Engineer: The target is guanylate kinase: MNKGKLFILSGQSGVGKNTIAKQMLENLDLVKIITCTTRDPRPDEIDGKDYFFLTEEDFADKIGNNYFLEYAKVHNWHYGTPKEQAENLLNDGKNILMVIDVQGGVQIKEKMPEARLIFVKYTDGKLEDQIRNRMKNDSSRKELTEEEILKRIESAKKEASYIQDYDYAVTNPDGQPEKAIEEIGGIISKEINEN

The starting design is a 78-residue minibinder: MSILDKPYKDLTSDEAEEVFLIAVEEAKKKYPEEFDSVIDDRMLWDDFVELFEIFGSEKSFNEVGDEIIDVLYEDYAQ

The predicted pose of the binder on its target:
């Protein structure tokens, strides 16, 4: 089978998803997909490069035509992933990396069961300690209050309830993103080579 | 009063939208390599709203915006 694979990276808030994703894109032959949004472009954004900028009416028409692999309303805007673009890239043998929330990941898995969903999490039983350590060790910012830290811990616990819907779960140990990067890179490389 | 000085809880939907877009611009200035287009900014909106609730919706962007941007940066190892 010469089809590429779609990889979805999600994870608990503050777990280092973006750093991991950038390293995957730098180290592996992965491409990004261009998503749609109904918000207006910022001055430095380019239609067809940063996003496809649609009107709400155009977006609604596309929903009605099953154009999206997943979509969500966020604030007053819609965001969505073009299904045909994803399929065309995969049929061309390209491997896609998307960083998306767990709700988007579940939508994608339902419509594309062959997608590989990777969840990045804190160490089991260490979630609170790891969040506190990341907050304490960042000398470049103001210290958070105890209440602020506890709310962040609660949010991370809610996100973890989605782990069973994911194909892989990878721990990003406190202060050691290199291990998670290596493990996720290994997962992706193995999946690509099993084609 | 500037929308950047208004308590978050007092912002209209349109004002919150404008504050968010300003926050994204400030984040790109502060961390240009880290806020490059890997993450869809829909994810930033949900985190932004959550962080304002965490820091206190009675606070304004000028009071806590830098802290919120730094926590959004938290996904990056230093």
């Amino acid at each position: 089978m010469n089809k590429g694979k779609l990889f979805i990276l999600s994870g608990q808030s503050g777990v280092g998803k973006n750093t991991i994703a950038k390293q995957m894109l730098e180290n592996l032959d992965l491409v990004k997909i261009i998503t749609c949004t109904t918000r207006d472009p910022r001055p430095d954004e380019i239609d067809g490069k940063d996003y496809f900028f649609l009107t709400e009416e155009d977006f609604a028409d596309k929903i009605g035509n099953n154009y999206f692999l997943e979509y969500a309303k966020v604030h007053n805007w819609h965001y969505g992933t073009p299904k045909e673009q994803a399929e065309n890239l995969l049929n061309d043998g390209k491997n896609i990396l998307m960083v998306i929330d767990v709700q988007g990941g579940v939508q994608i898995k339902e419509k594309m069961p062959e997608a590989r969903l990777i969840f990045v999490k804190y160490t089991d039983g260490k979630l609170e300690d790891q969040i506190r350590n990341r907050m304490k060790n960042d000398s470049s910012r103001k210290e958070l209050t105890e209440e602020e830290i506890l709310k962040r811990i609660e949010s991370a616990k809610k996100e973890a309830s989605y782990i069973q819907d994911y194909d892989y779960a990878v721990t990003n140990p406190d202060g050691q993103p290199e291990k998670a990067i290596e493990e996720i890179g290994g997962i992706i490389s193995k999946e690509i080579n099993e084609n | 009063m500037s929308i950047l000085d208004k308590p978050y809880k007092d912002l209209t939907s349109d004002e919150a939208e404008e504050v968010f877009l300003i926050a994204v611009e400030e984040a790109k200035k502060k961390y240009p390599e880290e806020f490059d287009s890997v993450i869809d900014d829909r994810m930033l909106w949900d985190d932004f709203v959550e962080l304002f609730e965490i820091f206190g919706s009675e606070k304004s962007f000028n009071e806590v915006g830098d802290e919120i941007i730094d926590v959004l940066y938290e996904d990056y190892a230093q």

Where does it sit?

Analyst: Its first helix lies against target His75 and Trp77, the following loop runs past target Asn18, Val99 and Tyr51, and its other helices reach target Arg134 through Ser155. Every structure and binding outcome here is computed, not measured. Edited residues are always the binder's, and their contact partners the target's.

Engineer: What about Ile39Arg + Asp41Glu? Ile39 rests against Asn18 and Val99, while Asp41 forms salt bridges with target Arg39 and Arg42.

Analyst: This candidate is a poorer predicted binder than the start, with no reliable placement. Either longer side chain may crowd the loop.

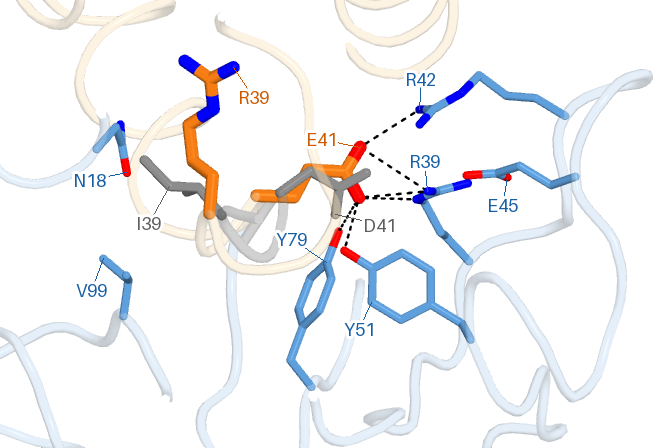
Ile39Arg + Asp41Glu near target Asn18, Arg39, Arg42 and Val99, with old side chains gray, new ones orange and target residues blue. Throughout, dashed lines are the polar contacts of just the one model drawn; only those that persist from model to model count as bonds in the text.

Engineer: And Glu17Leu + Glu33Arg? Glu17 touches His75 and Trp77, and Glu33 has a backbone hydrogen bond with Lys22.

Analyst: It is expected to be a weaker binder. The complex is too uncertain to show why.

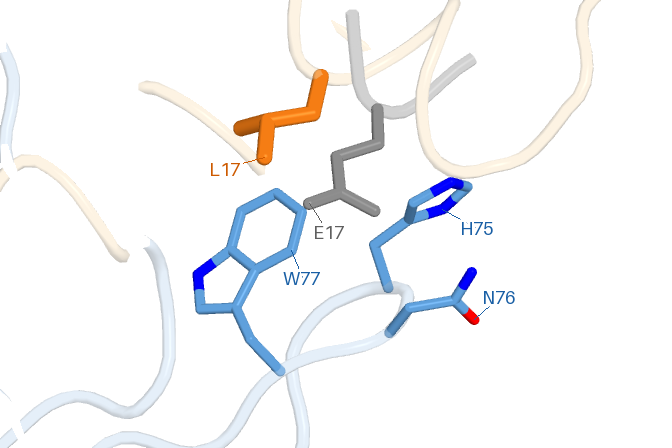
Glu17Leu beside target His75, Asn76 and Trp77.

Engineer: Glu25Arg + Ile39Ala? Glu25 pairs with target Arg42, and Ile39 meets Asn18 and Val99.

Analyst: Predicted binding is about level, so the start remains the working design. Arg25 has no lasting partner and Ala39 still reaches Val99, suggesting neither original side chain is essential.

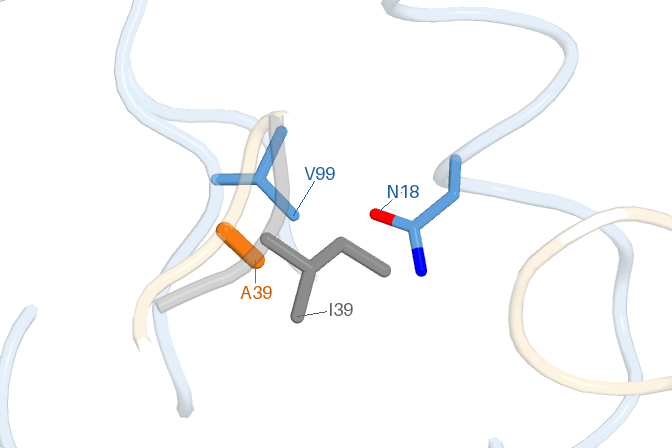
Ile39Ala near target Asn18 and Val99.

Engineer: How does Glu17Ser + Asp75Pro fare? Glu17 leans on His75 and Trp77, while Asp75 only grazes the Gly14 region and Arg134.

Analyst: It is a better predicted binder and becomes the working design. The binder shifts, and Ser17 hydrogen-bonds to His75 and Asn76 while touching Trp77. Pro75 holds no contact. A short polar side chain probably suits that target loop, though the edits' effects cannot be separated.

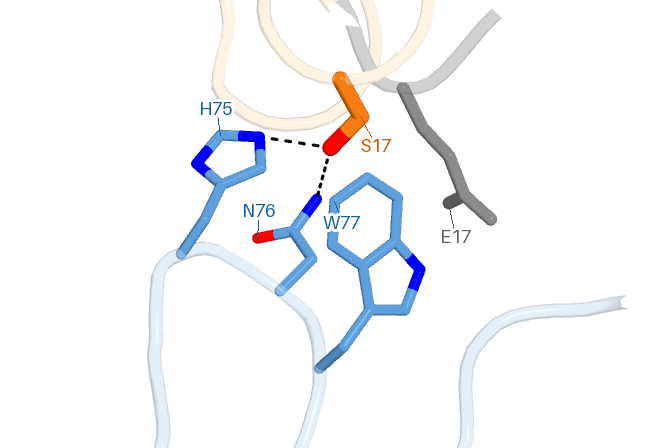
Glu17Ser beside target His75, Asn76 and Trp77.

Engineer: Ile39Asn + Ile54Met? Ile39 now touches Lys17, Asn18 and Val99, and Ile54 has a backbone hydrogen bond with Arg152.

Analyst: The prediction hardly moves, and neither edit is kept. Asn39 hydrogen-bonds to Asn18 and Met54 reaches Leu127 and Ile131, perhaps trading one hydrophobic contact for another.

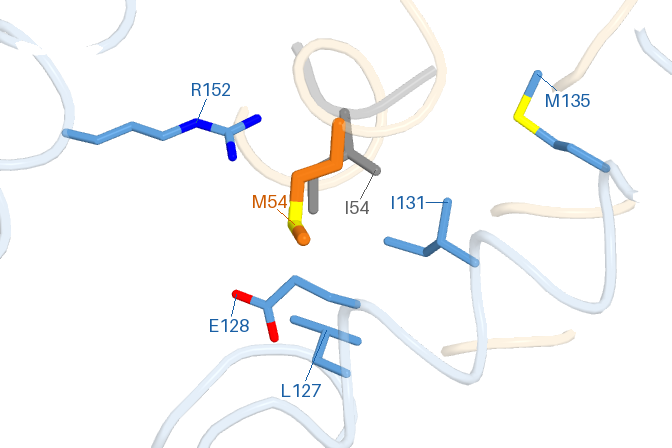
Ile54Met near target Leu127, Ile131 and Arg152.

Engineer: Phe20Val + Glu50Leu? Phe20 lies on Trp77, and Glu50 hydrogen-bonds to target Ser13, near Glu159.

Analyst: That gives a poorer predicted binder. Val20 falls short of the target, Leu50 touches Ala156, and binder Ser17 loses its bonds to His75. Those losses may outweigh any relief of repulsion from Glu159.

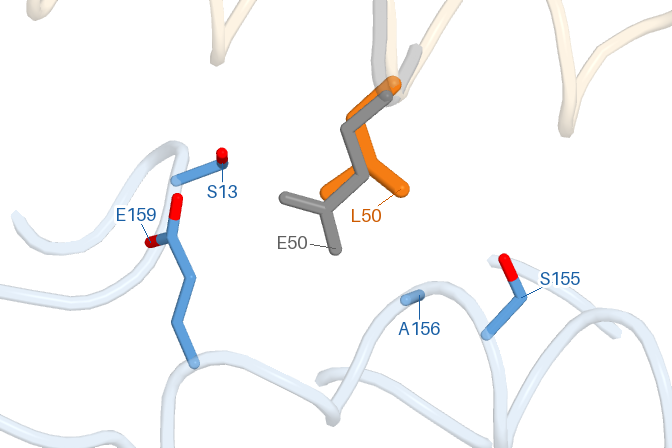
Glu50Leu near target Ser13, Ala156 and Glu159.

Engineer: Consider Asp40Gly + Ile54Val + Phe55Tyr. Asp40 hydrogen-bonds with Thr35 and Val99, Ile54 with Arg152, and Phe55 sits against Met135 and Arg141.

Analyst: A weaker binder is expected. In a shifted pose, Gly40 only brushes Tyr51, Val54 meets Glu148 and Arg152, and Tyr55 meets Met135 and Leu144. Lost loop bonds could matter here, but no edit is isolated.

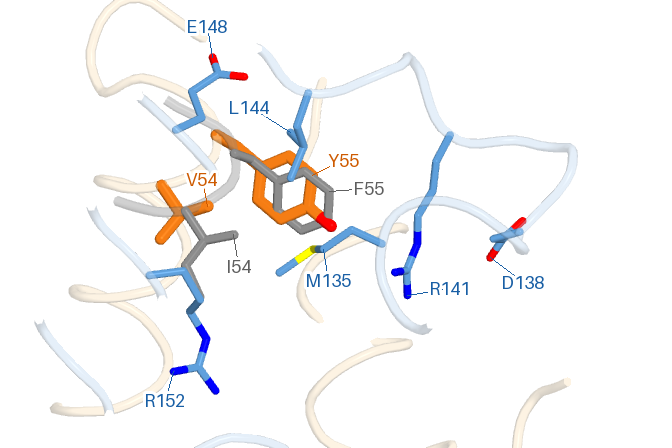
Ile54Val + Phe55Tyr near target Met135, Leu144, Glu148 and Arg152.

Engineer: Asp14Thr + Tyr76Leu? Asp14 hydrogen-bonds to target Asn76. Binder Tyr76 bonds to the Gly14 backbone and covers Val15, Gly16, Thr19 and Pro177.

Analyst: This is a poorer predicted binder. Thr14 scarcely reaches Asn76, and Leu76 retains only Thr19 and Pro177. Both positions lose hydrogen bonds, a plausible cause.

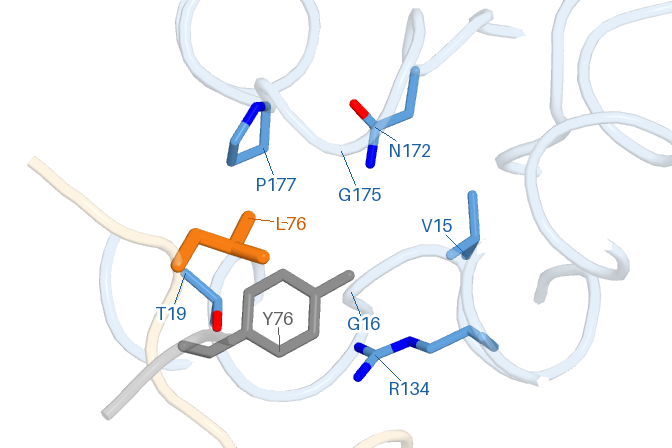
Tyr76Leu near target Val15, Gly16, Thr19 and Pro177.

Engineer: Met43Asn + Trp45Glu? Met43 nestles among Lys17, Val99, Ile100 and Asp101, and Trp45 against Val74 and His75.

Analyst: The pair is expected to make a weaker binder. Asn43 bonds to the Val99 and Asp101 backbone and touches Ile100, while Glu45 keeps only His75. Polar groups probably cover these hydrophobic patches poorly.

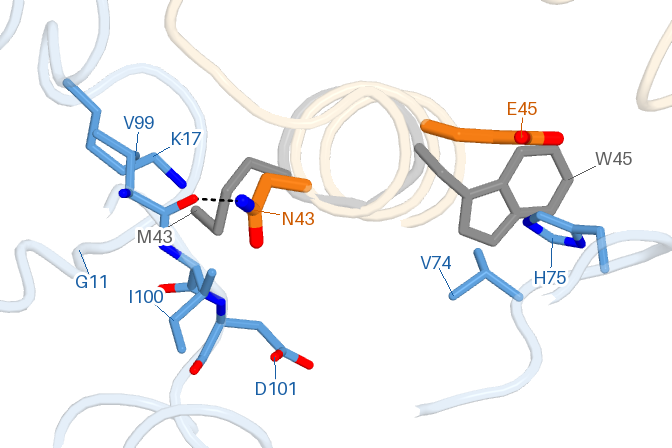
Met43Asn + Trp45Glu near target Val74, His75, Val99 and Ile100.

Engineer: Ser17Asp + Val38Phe + Glu50Lys? Ser17 bonds to His75 and Asn76, Val38 touches Ala21 and Leu25, and Glu50 bonds to target Ser13.

Analyst: It ranks as a poorer predicted binder. Asp17 keeps both partners but loses the backbone bond, Phe38 reaches Leu25, Lys32, Leu97 and Val99, and Lys50 pairs with Glu159. These largely reasonable contacts do not explain the drop.

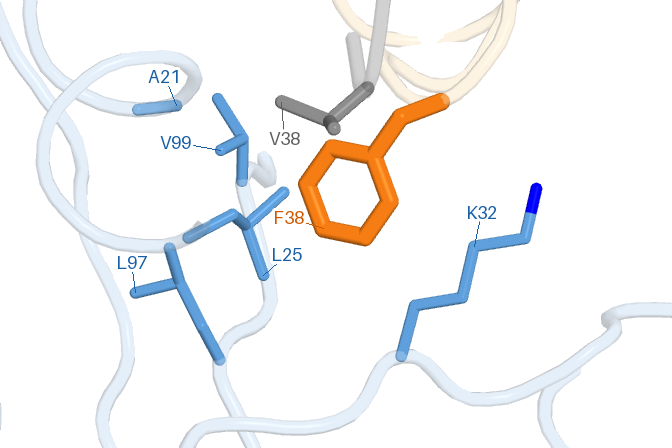
Val38Phe among target Ala21, Leu25, Lys32, Leu97 and Val99.

Engineer: What of Asp41Val + Asp47Asn + Glu53Arg? Asp41 pairs with target Arg39 and bonds to Tyr51 and Tyr79, Asp47 pairs with Lys17, and Glu53 bonds to Ser155.

Analyst: It is a far poorer predicted binder, and no dependable complex emerges. Removing three acids, two of them in salt bridges, likely suits this basic site badly.

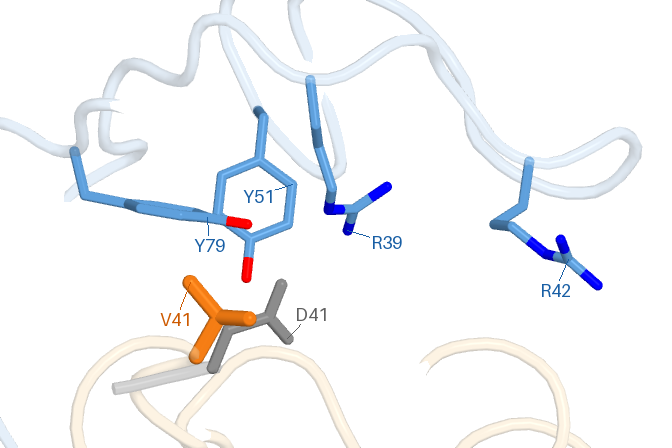
Asp41Val near target Arg39, Arg42, Tyr51 and Tyr79.

Engineer: Trp45Ile + Phe55Tyr + Pro75Asp? Trp45 touches Val74 and His75, Phe55 touches Met135 and Arg141, and Pro75 has no regular partner.

Analyst: This candidate is expected to be a stronger binder, and all three edits enter the working design. The pose moves, putting Ile45 on Val74 and Trp77, and Tyr55 on Leu144 and Glu148. The restored Asp75 touches Gly14 and pairs with Arg152. Compact hydrophobic packing and the salt bridge may both contribute.

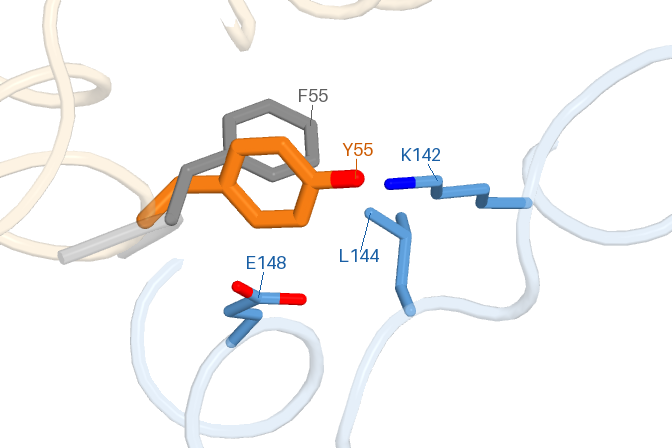
Phe55Tyr near target Lys142, Leu144 and Glu148, with the old binder laid onto the new pose.

Engineer: Asp40Ala + Arg42Tyr? Asp40 bonds to Thr35 and touches Tyr51 and Tyr79. Binder Arg42 pairs with Glu70 and lies along Val74 and Tyr79.

Analyst: A much weaker binder is expected, with no trustworthy pose. Tyrosine cannot replace the salt bridge to Glu70, which may be part of the cost.

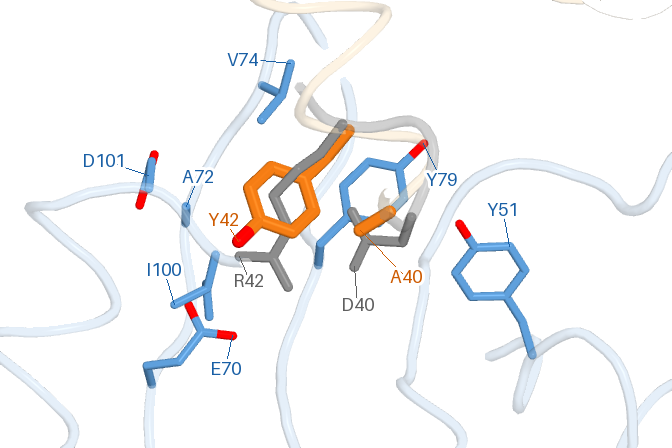
Asp40Ala + Arg42Tyr near target Tyr51, Glu70, Val74 and Tyr79.

Engineer: Leu72Phe + Asp75Phe? Leu72 has no stable contact, while Asp75 meets Gly14 and Arg152.

Analyst: The result is a poorer predicted binder. Phe72 stays unengaged, and Phe75 spreads over Gly14, Ile131, Arg134, Met135 and Arg152. Extra packing may not repay the lost salt bridge.

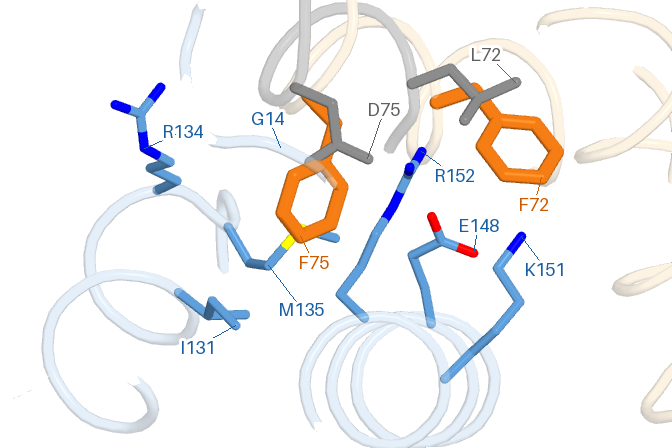
Leu72Phe + Asp75Phe near target Gly14, Ile131, Met135 and Arg152.

Engineer: Ser17Asp + Asp75Glu? Ser17 bonds to His75 and Asn76, and Asp75 pairs with Arg152.

Analyst: Expected binding is much the same, so the working design stands. Asp17 and Glu75 keep those partners, apparently preserving the useful chemistry.

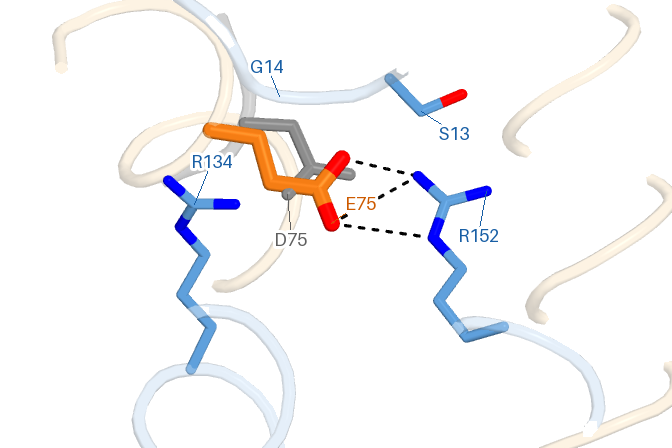
Asp75Glu near target Gly14 and Arg152.

Engineer: Phe20Ile + Asp40Gly + Ile54Val? Phe20 now touches His75, Asp40 meets Thr35, Tyr51 and Tyr79, and Ile54 meets Glu148 and Lys151.

Analyst: It is a comparable predicted binder and is not adopted. Ile20 loses touch, Gly40 skims Tyr51, and Val54 moves to Glu147. Asp40 thus seems dispensable in this setting.

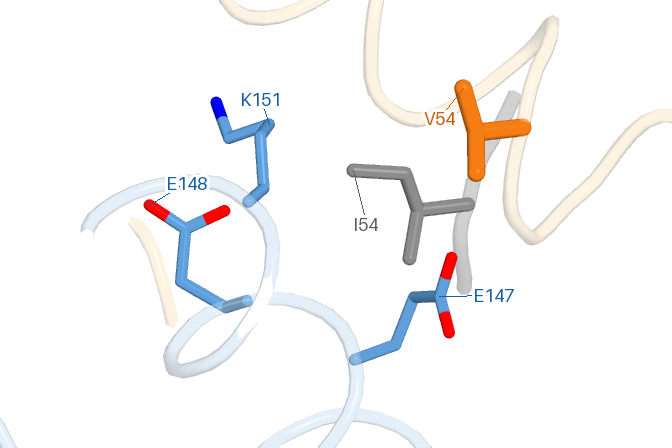
Ile54Val near target Glu147, Glu148 and Lys151.

Engineer: And Phe20Ile + Asp46Ala? Phe20 rests on His75, and Asp46 sits close to Asp101.

Analyst: That makes a better predicted binder, which becomes the working design. Ile20 keeps the His75 contact, and Ala46 just brushes Val74. Relief of repulsion between the two aspartates is a likely reason, though neither edit appears alone.

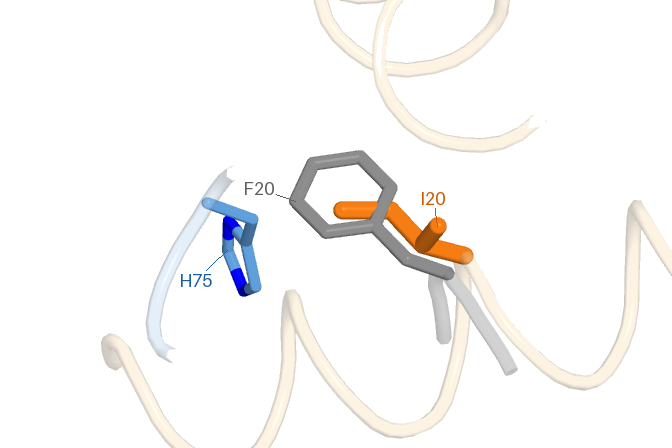
Phe20Ile beside target His75.

Engineer: Glu33Gln + Glu34Leu? These glutamates have backbone hydrogen bonds with Lys22 and Asn18, respectively.

Analyst: Predicted binding is essentially unchanged, and the edits are left out. Neither new residue holds a contact, so those bonds probably add little.

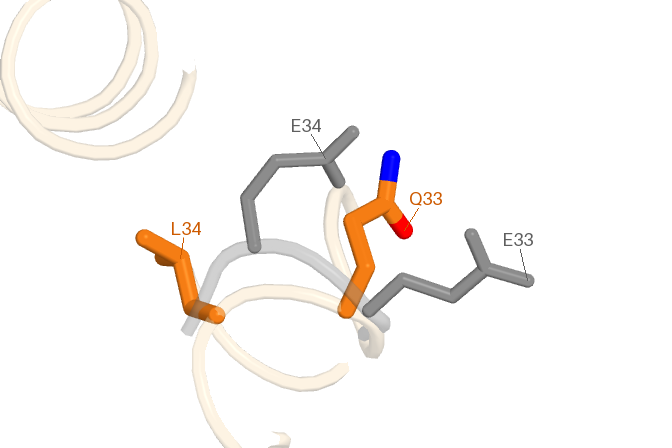
Glu33Gln + Glu34Leu, with the old binder laid onto the new pose and no target residue close enough to draw.

Engineer: Which candidate ranks highest overall?

Analyst: The one carrying Glu17Ser + Phe20Ile + Trp45Ile + Asp46Ala + Phe55Tyr, a far better predicted binder than the start, with a confidently modelled interface: MSILDKPYKDLTSDEASEVILIAVEEAKKKYPEEFDSVIDDRMLIADFVELFEIYGSEKSFNEVGDEIIDVLYEDYAQ

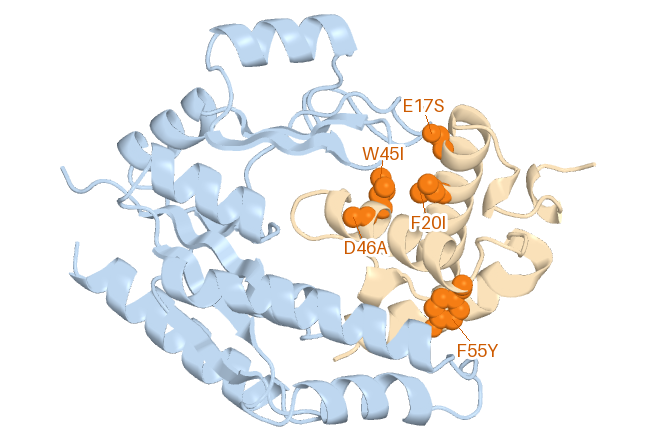
The whole final complex, with the target pale blue, the binder pale orange and side chains that differ from the start as orange spheres.

Engineer: What does this target want from a binder?

Analyst: The predictions favor matched charges: binder Asp41 against target Arg39 and Arg42, binder Arg42 against Glu70, and an acid at position 75 against Arg152. Position 46, near target Asp101, appears to prefer a small neutral residue.

They also favor a short hydrogen-bonding side chain at binder position 17 for His75 and Asn76, with hydrophobic support from Ile20 on His75, Met43 on Val99 and Ile100, and Ile45 on Val74 and Trp77. Binder Tyr55 covers Leu144, and binder Tyr76 lies by Asn18 and Thr19. Binder positions 33, 34, 39, 40 and 54 tolerate some substitutions.

Since the edits come in groups, each preference is an inference. On that basis, avoid stripping the paired charges, making positions 43 and 45 polar, or trading a salt bridge for bulk.